Recognition of ribosomal protein uL22 by an antibody Fv

The surface that this antibody covers on uL22, a protein of the large subunit of the bacterial ribosome, consists mostly of helices and a short connecting loop. Phenylalanines lie there among acidic, basic and small polar side chains, so the site offers both nonpolar surface and partners for salt bridges and hydrogen bonds.

The target sequence is: MISKAVSKYVRRTPRKVNHVLRTIRGKNVDYAFMLLKTLKQASKDDVSKTLKSAVSNAFEKGFTDSQRIFISQAYSTEGPILKRFKPRAMGRATRRLKRLSHITIILEEKIV

The starting Fv is: VH: QVQLQQSGPELVKPGASVKMSCKASGYNFRFLVLGWVKQRTGQGLEWIGEIHLFLDKTYYNEKFKDKATLTADKSSNTAYMQLSSLTSEDSAVYFCARIVSRGGTLFYYWGQGTTVTVSS VL: DIELTQSPASLSASVGETVTITCRASGNIDNYLAWYQQKQGKSPQLLVYKASTLADGVPSRFSGSGSGTQYSLKINSLQPEDFGSYYCQHSDYKRPYTFGGGTKLEIK

Folding the sequences together gives this model.
Amino acid sequence: MISKAVSKYVRRTPRKVNHVLRTIRGKNVDYAFMLLKTLKQASKDDVSKTLKSAVSNAFEKGFTDSQRIFISQAYSTEGPILKRFKPRAMGRATRRLKRLSHITIILEEKIV
Amino acid sequence: QVQLQQSGPELVKPGASVKMSCKASGYNFRFLVLGWVKQRTGQGLEWIGEIHLFLDKTYYNEKFKDKATLTADKSSNTAYMQLSSLTSEDSAVYFCARIVSRGGTLFYYWGQGTTVTVSS
Amino acid sequence: DIELTQSPASLSASVGETVTITCRASGNIDNYLAWYQQKQGKSPQLLVYKASTLADGVPSRFSGSGSGTQYSLKINSLQPEDFGSYYCQHSDYKRPYTFGGGTKLEIK
């Protein structure tokens, strides 16, 4: 492992985020950024931000050969459930559950 | 695979400034680390500095900190080096090179060089 | 700052001979040494990195060796195209990066 980035409390469900993460898992970082630009799912932006953070962390450590950097792990986990209210007639409010996610991306260098 | 095309030769007067270019192709410019190297006629190589396009950072050899300024234009895939307050000591060939981290910090791909001649 | 001292400064040899160029570092560089070849009027090109690893496309008659502060580039069975200048470079991850003073290899 050369770098890791975690985005916490992302306002996307783990399922929606994992759908995007699946497309970039195991890919080279150059190619992964290109793939993310082509996706239409809103979750791509949260994933792209996390990937950028992971690559920046690698570059700060001196791992600057982007063609040798690949995504070894990319997953989302369940974060807290955000409880919200929507007012209804007769003073009654209904609870709405907003499931949050934590996104983890781990980069490794491809060794000959 | 990356190709670095440098600007043409410059003939300049002492005290002036010169700005040279290094245009990159065949690689994603946002990930480039471009180094600049000086070579006086019949002499060795000196590292001037480098620009990191992804980090948006520059690093300079202390010897050149007040002489050279490194910039880049991502829209044209072009990096620049400006040399100020030119003297005869600045007459040299200047190379841009892609720095690659592979078992060390390596100057892996080189431009053809830009010759600067400072004449009185 | 690491200083690199190359020797000899110039060298004349015949085609088919074997030559050795040395590079001494002012401190331990832990095999982070690269070698470059520069032919007349051309840009430098990487030959060897991490003291002994050949770059892609470099003929096997080139070899690098050494450790600590003492490093060598050996060229077996010189060919006419080997004429030019050779530079060592301290290639560890610490700035500033420094080059040796060079060795000019003249054939015949």
């Amino acid at each position: 492992m050369i770098s890791k980035a975690v985005s916490k409390y992302v306002r996307r469900t783990p399922r929606k985020v994992n759908h995007v993460l699946r497309t970039i898992r195991g890919k080279n970082v150059d190619y992964a950024f290109m793939l993310l630009k082509t996706l239409k799912q809103a979750s791509k932006d949260d994933v792209s931000k996390t990937l950028k953070s992971a690559v920046s962390n690698a570059f700060e450590k001196g791992f600057t050969d982007s063609q040798r950097i690949f995504i070894s792990q990319a997953y989302s986990t369940e974060g807290p459930i955000l409880k919200r209210f929507k007012p209804r007639a007769m003073g009654r409010a209904t609870r709405r559950l907003k499931r949050l996610s934590h996104i983890t991306i781990i980069l490794e260098e491809k060794i000959v | 695979q990356v190709q670095l095309q440098q600007s043409g030769p410059e003939l300049v007067k002492p005290g002036a400034s010169v700005k040279m270019s290094c245009k990159a192709s065949g690689y994603n410019f946002r990930f480039l680390v471009l180094g600049w190297v000086k070579q006086r006629t019949g002499q060795g190589l000196e590292w001037i500095g480098e620009i990191h396009l992804f980090l948006d950072k520059t690093y300079y050899n202390e010897k050149f900190k007040d002489k050279a300024t490194l910039t880049a234009d991502k829209s044209s895939n072009t990096a620049y080096m400006q040399l100020s307050s030119l003297t005869s000591e600045d007459s040299a060939v200047y190379f841009c090179a892609r720095i690659v981290s592979r078992g060390g910090t390596l100057f892996y791909y080189w431009g053809q060089g830009t010759t600067v001649t400072v004449s009185s | 700052d690491i200083e690199l001292t190359q020797s000899p400064a110039s060298l004349s040899a015949s085609v088919g001979e074997t030559v050795t160029i040395t590079c001494r570092a002012s401190g331990n560089i832990d095999n982070y040494l690269a070698w470059y070849q520069q032919k007349q009027g051309k840009s430098p090109q990487l030959l060897v990195y991490k003291a002994s690893t050949l770059a892609d496309g470099v003929p096997s008659r080139f070899s690098g060796s050494g450790s600590g502060t003492q490093y060598s580039l050996k060229i077996n069975s010189l060919q006419p195209e080997d004429f030019g200048s050779y530079y060592c470079q301290h290639s560890d991850y610490k700035r500033p990066y420094t080059f040796g003073g060079g060795t000019k290899l003249e054939i015949k």

Residues are numbered sequentially along each chain, not by an antibody convention. All structures and binding changes described here are computed predictions, not measurements.

At the outset, VH makes the contacts. Its F31 in CDR-H1 rests against target D30, F33 and S66, and its Y27 hydrogen bonds to target S66. In CDR-H2, VH F54 and L55 cover the target helix running from K52 to E60, while VH K57 pairs with target E60. CDR-H3 meets the target between G62 and R68.

After VH R30M, the binder is predicted to gain affinity over the starting design. The arginine, in CDR-H1, holds a positive charge close to target K37, whereas the methionine makes no lasting contact with the target. The gain therefore probably comes from relief of repulsion, which requires no new interaction. The mutation is carried forward.

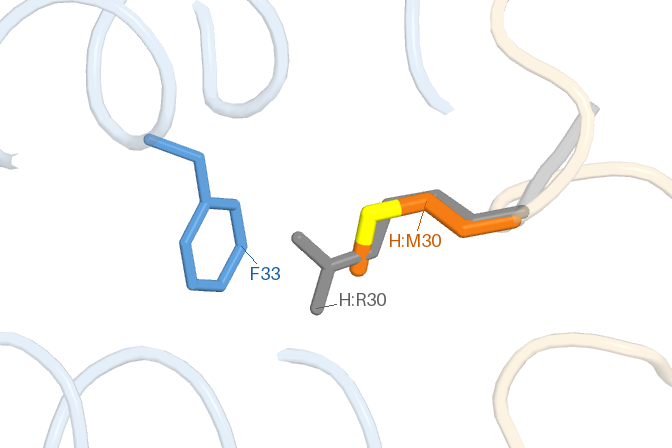
VH R30M is shown with target F33, with the old side chain in gray, the new one in orange and the target residue in blue. Dashes in these pictures mark polar contacts in a single prediction; only those that persist from model to model count as bonds in the text.

VH H52N is predicted to be neutral for binding. The histidine in CDR-H2 has no steady partner on the target, and the smaller asparagine only grazes target F59. So marginal a contact appears to add little in this setting, and the best design so far keeps its histidine.

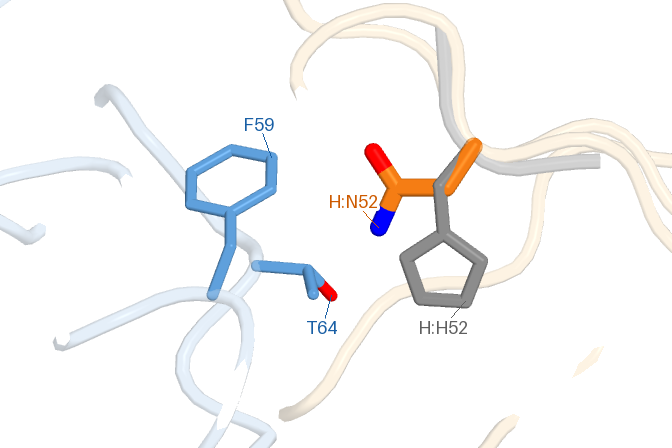
VH H52N is shown with target F59 and T64.

The next variant carries VH K57Y, and its predicted affinity is far worse. The lysine forms a salt bridge with target E60, and with tyrosine in its place the Fv can no longer be placed reliably on the target. Tyrosine offers neither the charge nor the flexible reach of lysine, so loss of the ion pair is a likely cause, although the bulk of the ring may also matter. The lysine stays.

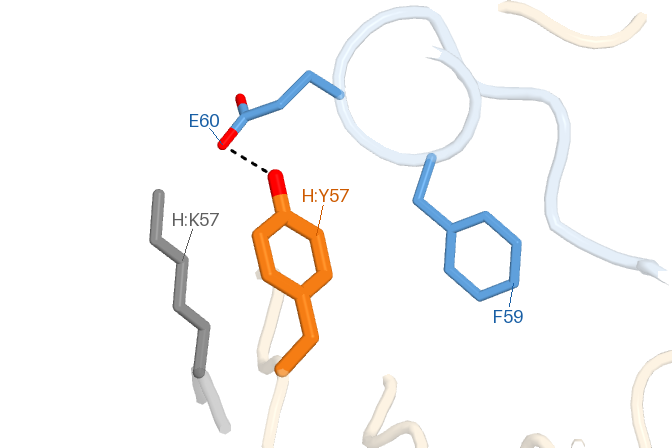
VH K57Y is shown with target F59 and E60.

VH F31L/V100I counts as a loss for predicted binding. In the best design so far, VH F31 lies against target D30, F33, F59 and S66. Leucine retains D30 and F33 but gives up the others, and a new contact between VH Y27 and target D30 does not compensate. In CDR-H3, isoleucine meets target D65 just as valine does. The contacts suggest that leucine cannot span the surface covered by the ring, but the two mutations are not tested separately. Neither is kept.

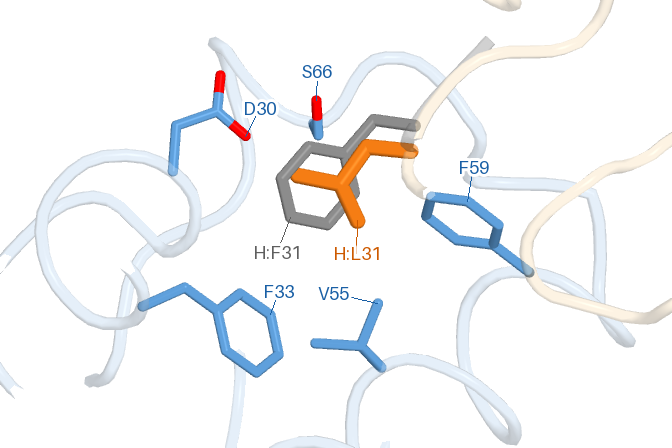
VH F31L is shown with target D30, F33, V55, F59 and S66.

For the VH L55K/S101T variant, binding is expected to deteriorate sharply. VH L55 ordinarily lies across target S56, F59 and E60, while VH S101 hydrogen bonds to G62 and T64 in the target loop. The variant yields no dependable model of the complex. A charge in place of a nonpolar contact could be responsible, as could an added methyl group against the loop, and this result cannot distinguish them. Both mutations are set aside.

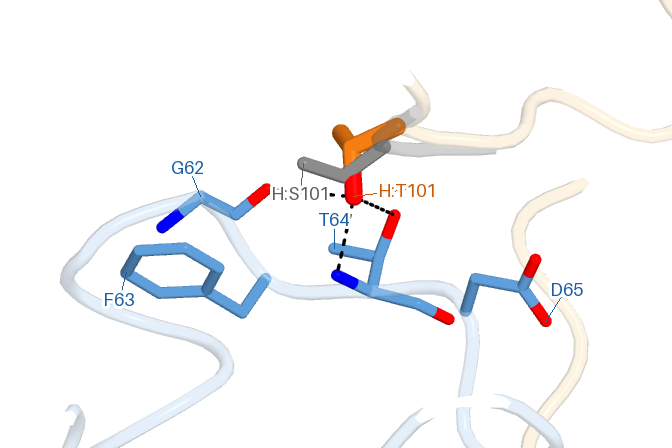
VH S101T is shown with target G62, F63, T64 and D65.

After VH F31N/VL Y49D, the binder is predicted to lose a great deal of affinity relative to the best design so far. Again the binding geometry is too uncertain to interpret. Asparagine removes the aromatic surface that VH F31 presents to target F33 and F59, which is a plausible cause. VL Y49, a framework residue, has no persistent target contact at this stage, but a new negative charge there may still contribute. The variant is dropped.

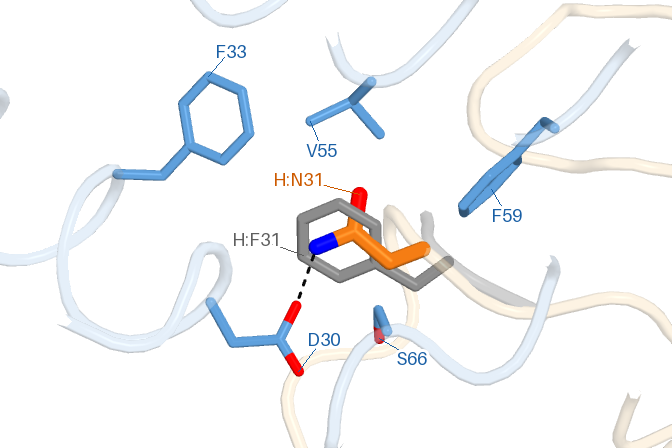
VH F31N is shown with target D30, F33, V55, F59 and S66.

VH H52N/L106T is favorable for predicted binding. The asparagine again just brushes target F59, and neither leucine nor threonine at VH 106, in CDR-H3, engages the target. The larger differences lie elsewhere. VH V33 now rests on target F59, and VH S101 exchanges its hydrogen bond to the backbone of target G62 for bonds to the backbone of T64 and D65. Since H52N alone is neutral, L106T seems to be needed, perhaps to let the binder's loops settle differently. Both mutations enter the best design so far.

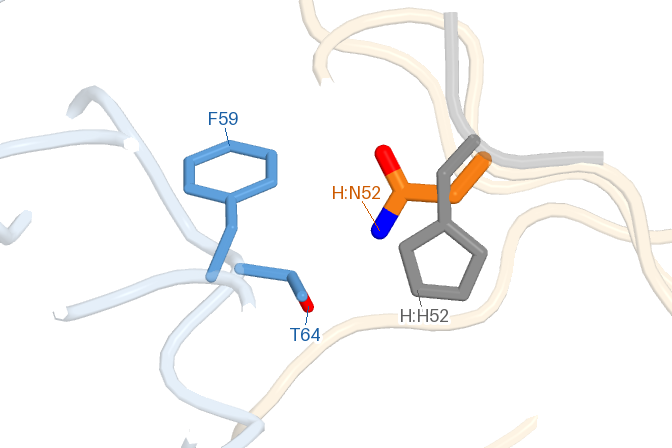
VH H52N, from the double variant, is shown with target F59 and T64.

With VH S101T made on its own, computed affinity falls steeply. The serine fits against target F63 and hydrogen bonds to the backbone of T64 and D65. Threonine keeps a bond to target T64 but otherwise engages G62, and the contacts of VH V33 with target F59 and of VL Y93 with target G62 disappear. Both side chains carry a hydroxyl, so the likely difficulty is that threonine's methyl branch prevents the same close fit to the loop. Serine is retained.

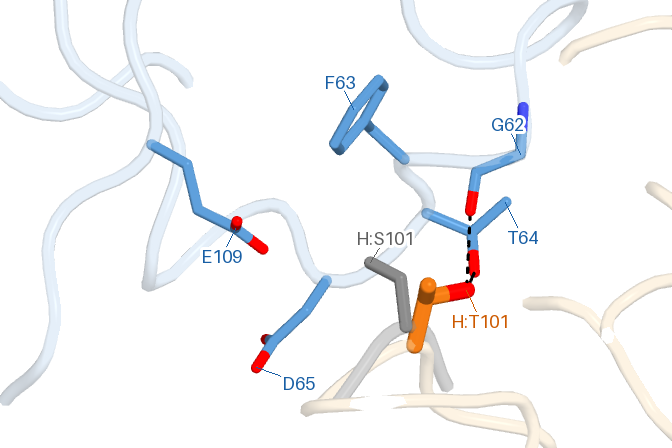
VH S101T is shown with target G62, F63, T64, D65 and E109.

VH S101A amounts to a large loss for modelled binding. Alanine preserves the hydrogen bond from its own backbone to target T64, but loses the bonds to the target backbone and the contact with target F63. VH V33 also leaves target F59. Together with the threonine result, this suggests that the position needs both small size and a hydroxyl, since either alone falls short. Serine again remains.

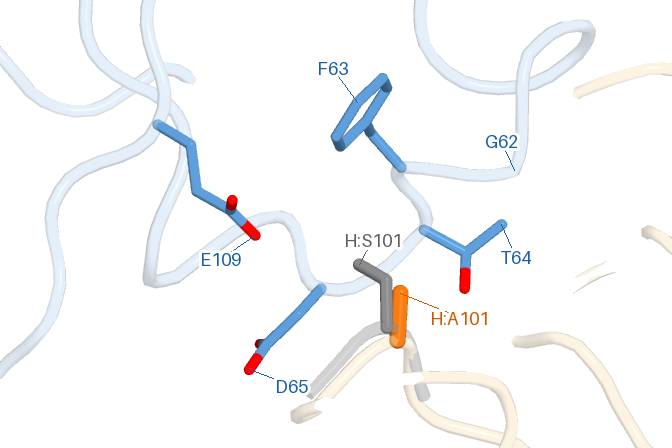
VH S101A is shown with target G62, F63, T64, D65 and E109.

For the VH Y59H variant, binding is predicted to weaken. This CDR-H2 tyrosine only skims target E60, and histidine makes no regular contact. The effects spread further, however: VH V33, F54 and S101 lose their contacts with target F59, F33 and F63 respectively, and the serine bonds to target G62 again. The tyrosine may help position the residues that do bind, and it is kept.

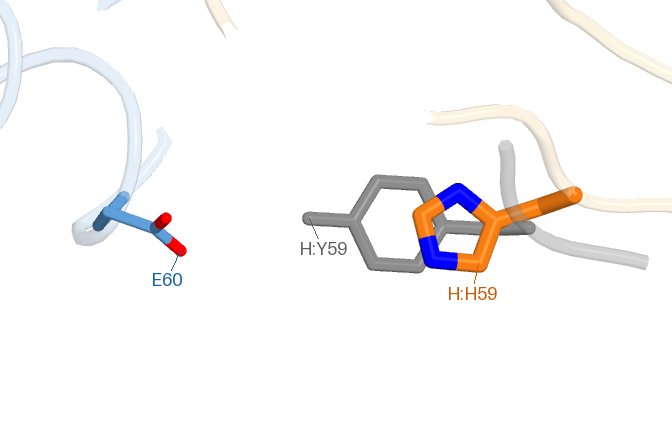
VH Y59H is shown with target E60.

After VH N52S, the binder is expected to match the best design so far in affinity. Serine, like asparagine, makes only glancing contact with target F59, and no other contacts change. Either small polar side chain seems acceptable here. With no advantage to the exchange, asparagine stays.

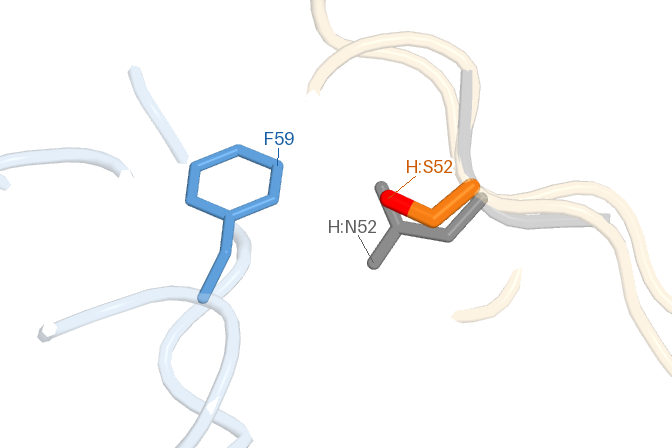
VH N52S is shown with target F59.

The reversion VH N52H is unfavorable for predicted binding. Histidine lightly touches target T64 instead of F59, VH V33 loses target F59, and VH S101 regains its bond to target G62. With threonine at VH 106, then, a small residue at VH 52 does better than histidine, although asparagine and histidine are equivalent when that residue is leucine. The earlier gain thus appears to depend on the two mutations together, and the reversion is not adopted.

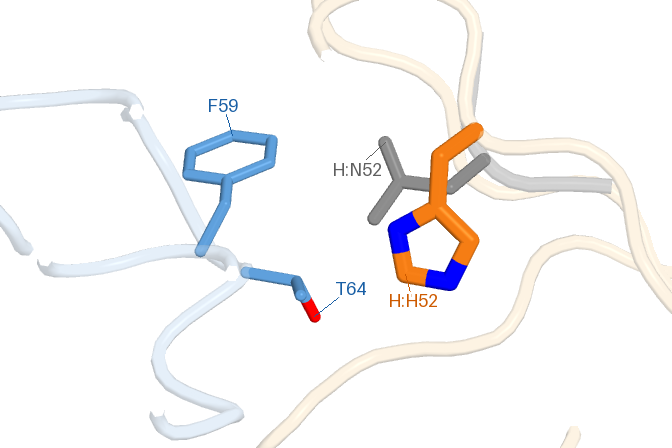
VH N52H is shown with target F59 and T64.

The next mutation is VH V33H, and predicted affinity is much reduced. The valine, in CDR-H1, sits against both F59 on the target helix and T64 in the target loop. Histidine keeps only a faint contact with T64. VH Y27 comes away from target S66 and Q67, and VH S101 from target F63, while new contacts such as that of VH M30 with target F33 do not make up the difference. A larger, more polar ring probably fits poorly where helix and loop meet. Valine is retained.

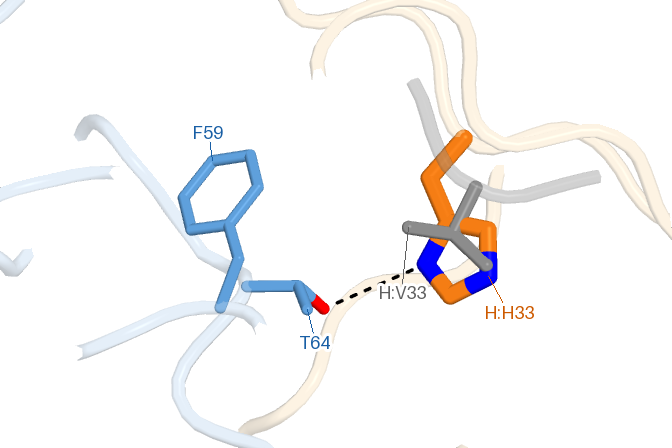
VH V33H is shown with target F59 and T64.

VL Y49L ranks as a setback for computed binding. In the best design so far, this framework tyrosine just reaches target R68, and leucine does not. VH V33 also loses target F59, while VH S101 gives up target F63 and the backbone of D65 and bonds to G62. So light a direct contact seems unlikely to explain these changes, and the ring may instead support the neighboring CDR-H3. The tyrosine stays.

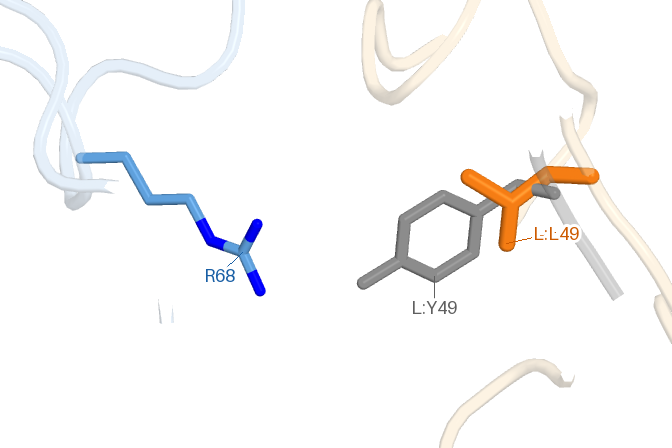
VL Y49L is shown with target R68.

For the VH L53Q variant, binding is predicted to improve. Neither leucine nor glutamine at this CDR-H2 position makes sustained contact with the target, so the contacts do not explain the gain. The mutation is carried forward.

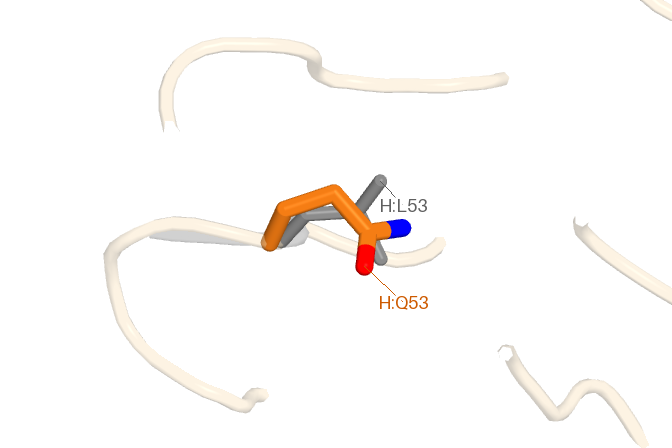
VH L53Q is shown, with no target residue near enough to be drawn.

The best design overall carries VH R30M/H52N/L53Q/L106T with VL unchanged. It is predicted to bind far better than the starting Fv, and its interface is modelled with confidence.

Its sequence is: VH: QVQLQQSGPELVKPGASVKMSCKASGYNFMFLVLGWVKQRTGQGLEWIGEINQFLDKTYYNEKFKDKATLTADKSSNTAYMQLSSLTSEDSAVYFCARIVSRGGTTFYYWGQGTTVTVSS VL: DIELTQSPASLSASVGETVTITCRASGNIDNYLAWYQQKQGKSPQLLVYKASTLADGVPSRFSGSGSGTQYSLKINSLQPEDFGSYYCQHSDYKRPYTFGGGTKLEIK

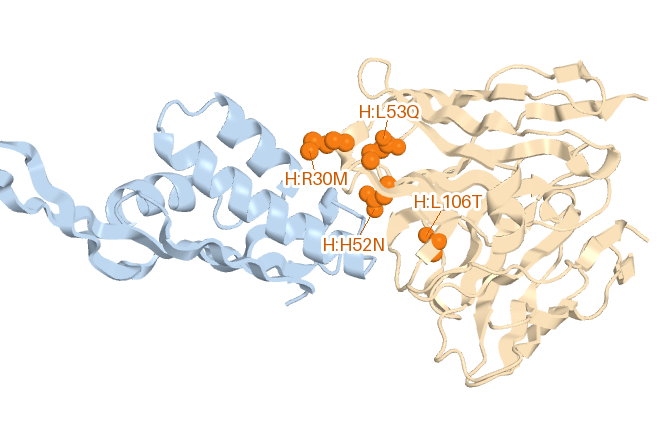
The final complex is shown with the target in pale blue, the binder in pale orange and the side chains that differ from the start as orange spheres.

On this surface of uL22, the predictions favor nonpolar cover for target F33 and F59 and the helical surface around them. That cover comes from aromatic rings at VH 31 and 54, a compact valine at VH 33 and leucine at VH 55. At the target loop they favor serine at VH 101, which is small, unbranched and able to hydrogen bond to the backbone. Positive charge suits the acidic residues, with VH K57 opposite target E60 and VH R102 opposite target D65, while VH Y27 bonds to target S66. The roles of VH Y27, F54 and R102 rest on modelled contacts alone, and VH F31 and L55 are varied only alongside other mutations.

The predictions also favor a small polar residue at VH 52 together with threonine at VH 106, glutamine over leucine at VH 53, and the peripheral tyrosines at VH 59 and VL 49. They disfavor a positive charge at VH 30 near target K37, a bulky polar ring at VH 33, tyrosine in place of the lysine at VH 57, and either branching or loss of the hydroxyl at VH 101. Every predicted gain here leaves the main contact residues in place and adjusts positions that touch the target lightly or not at all.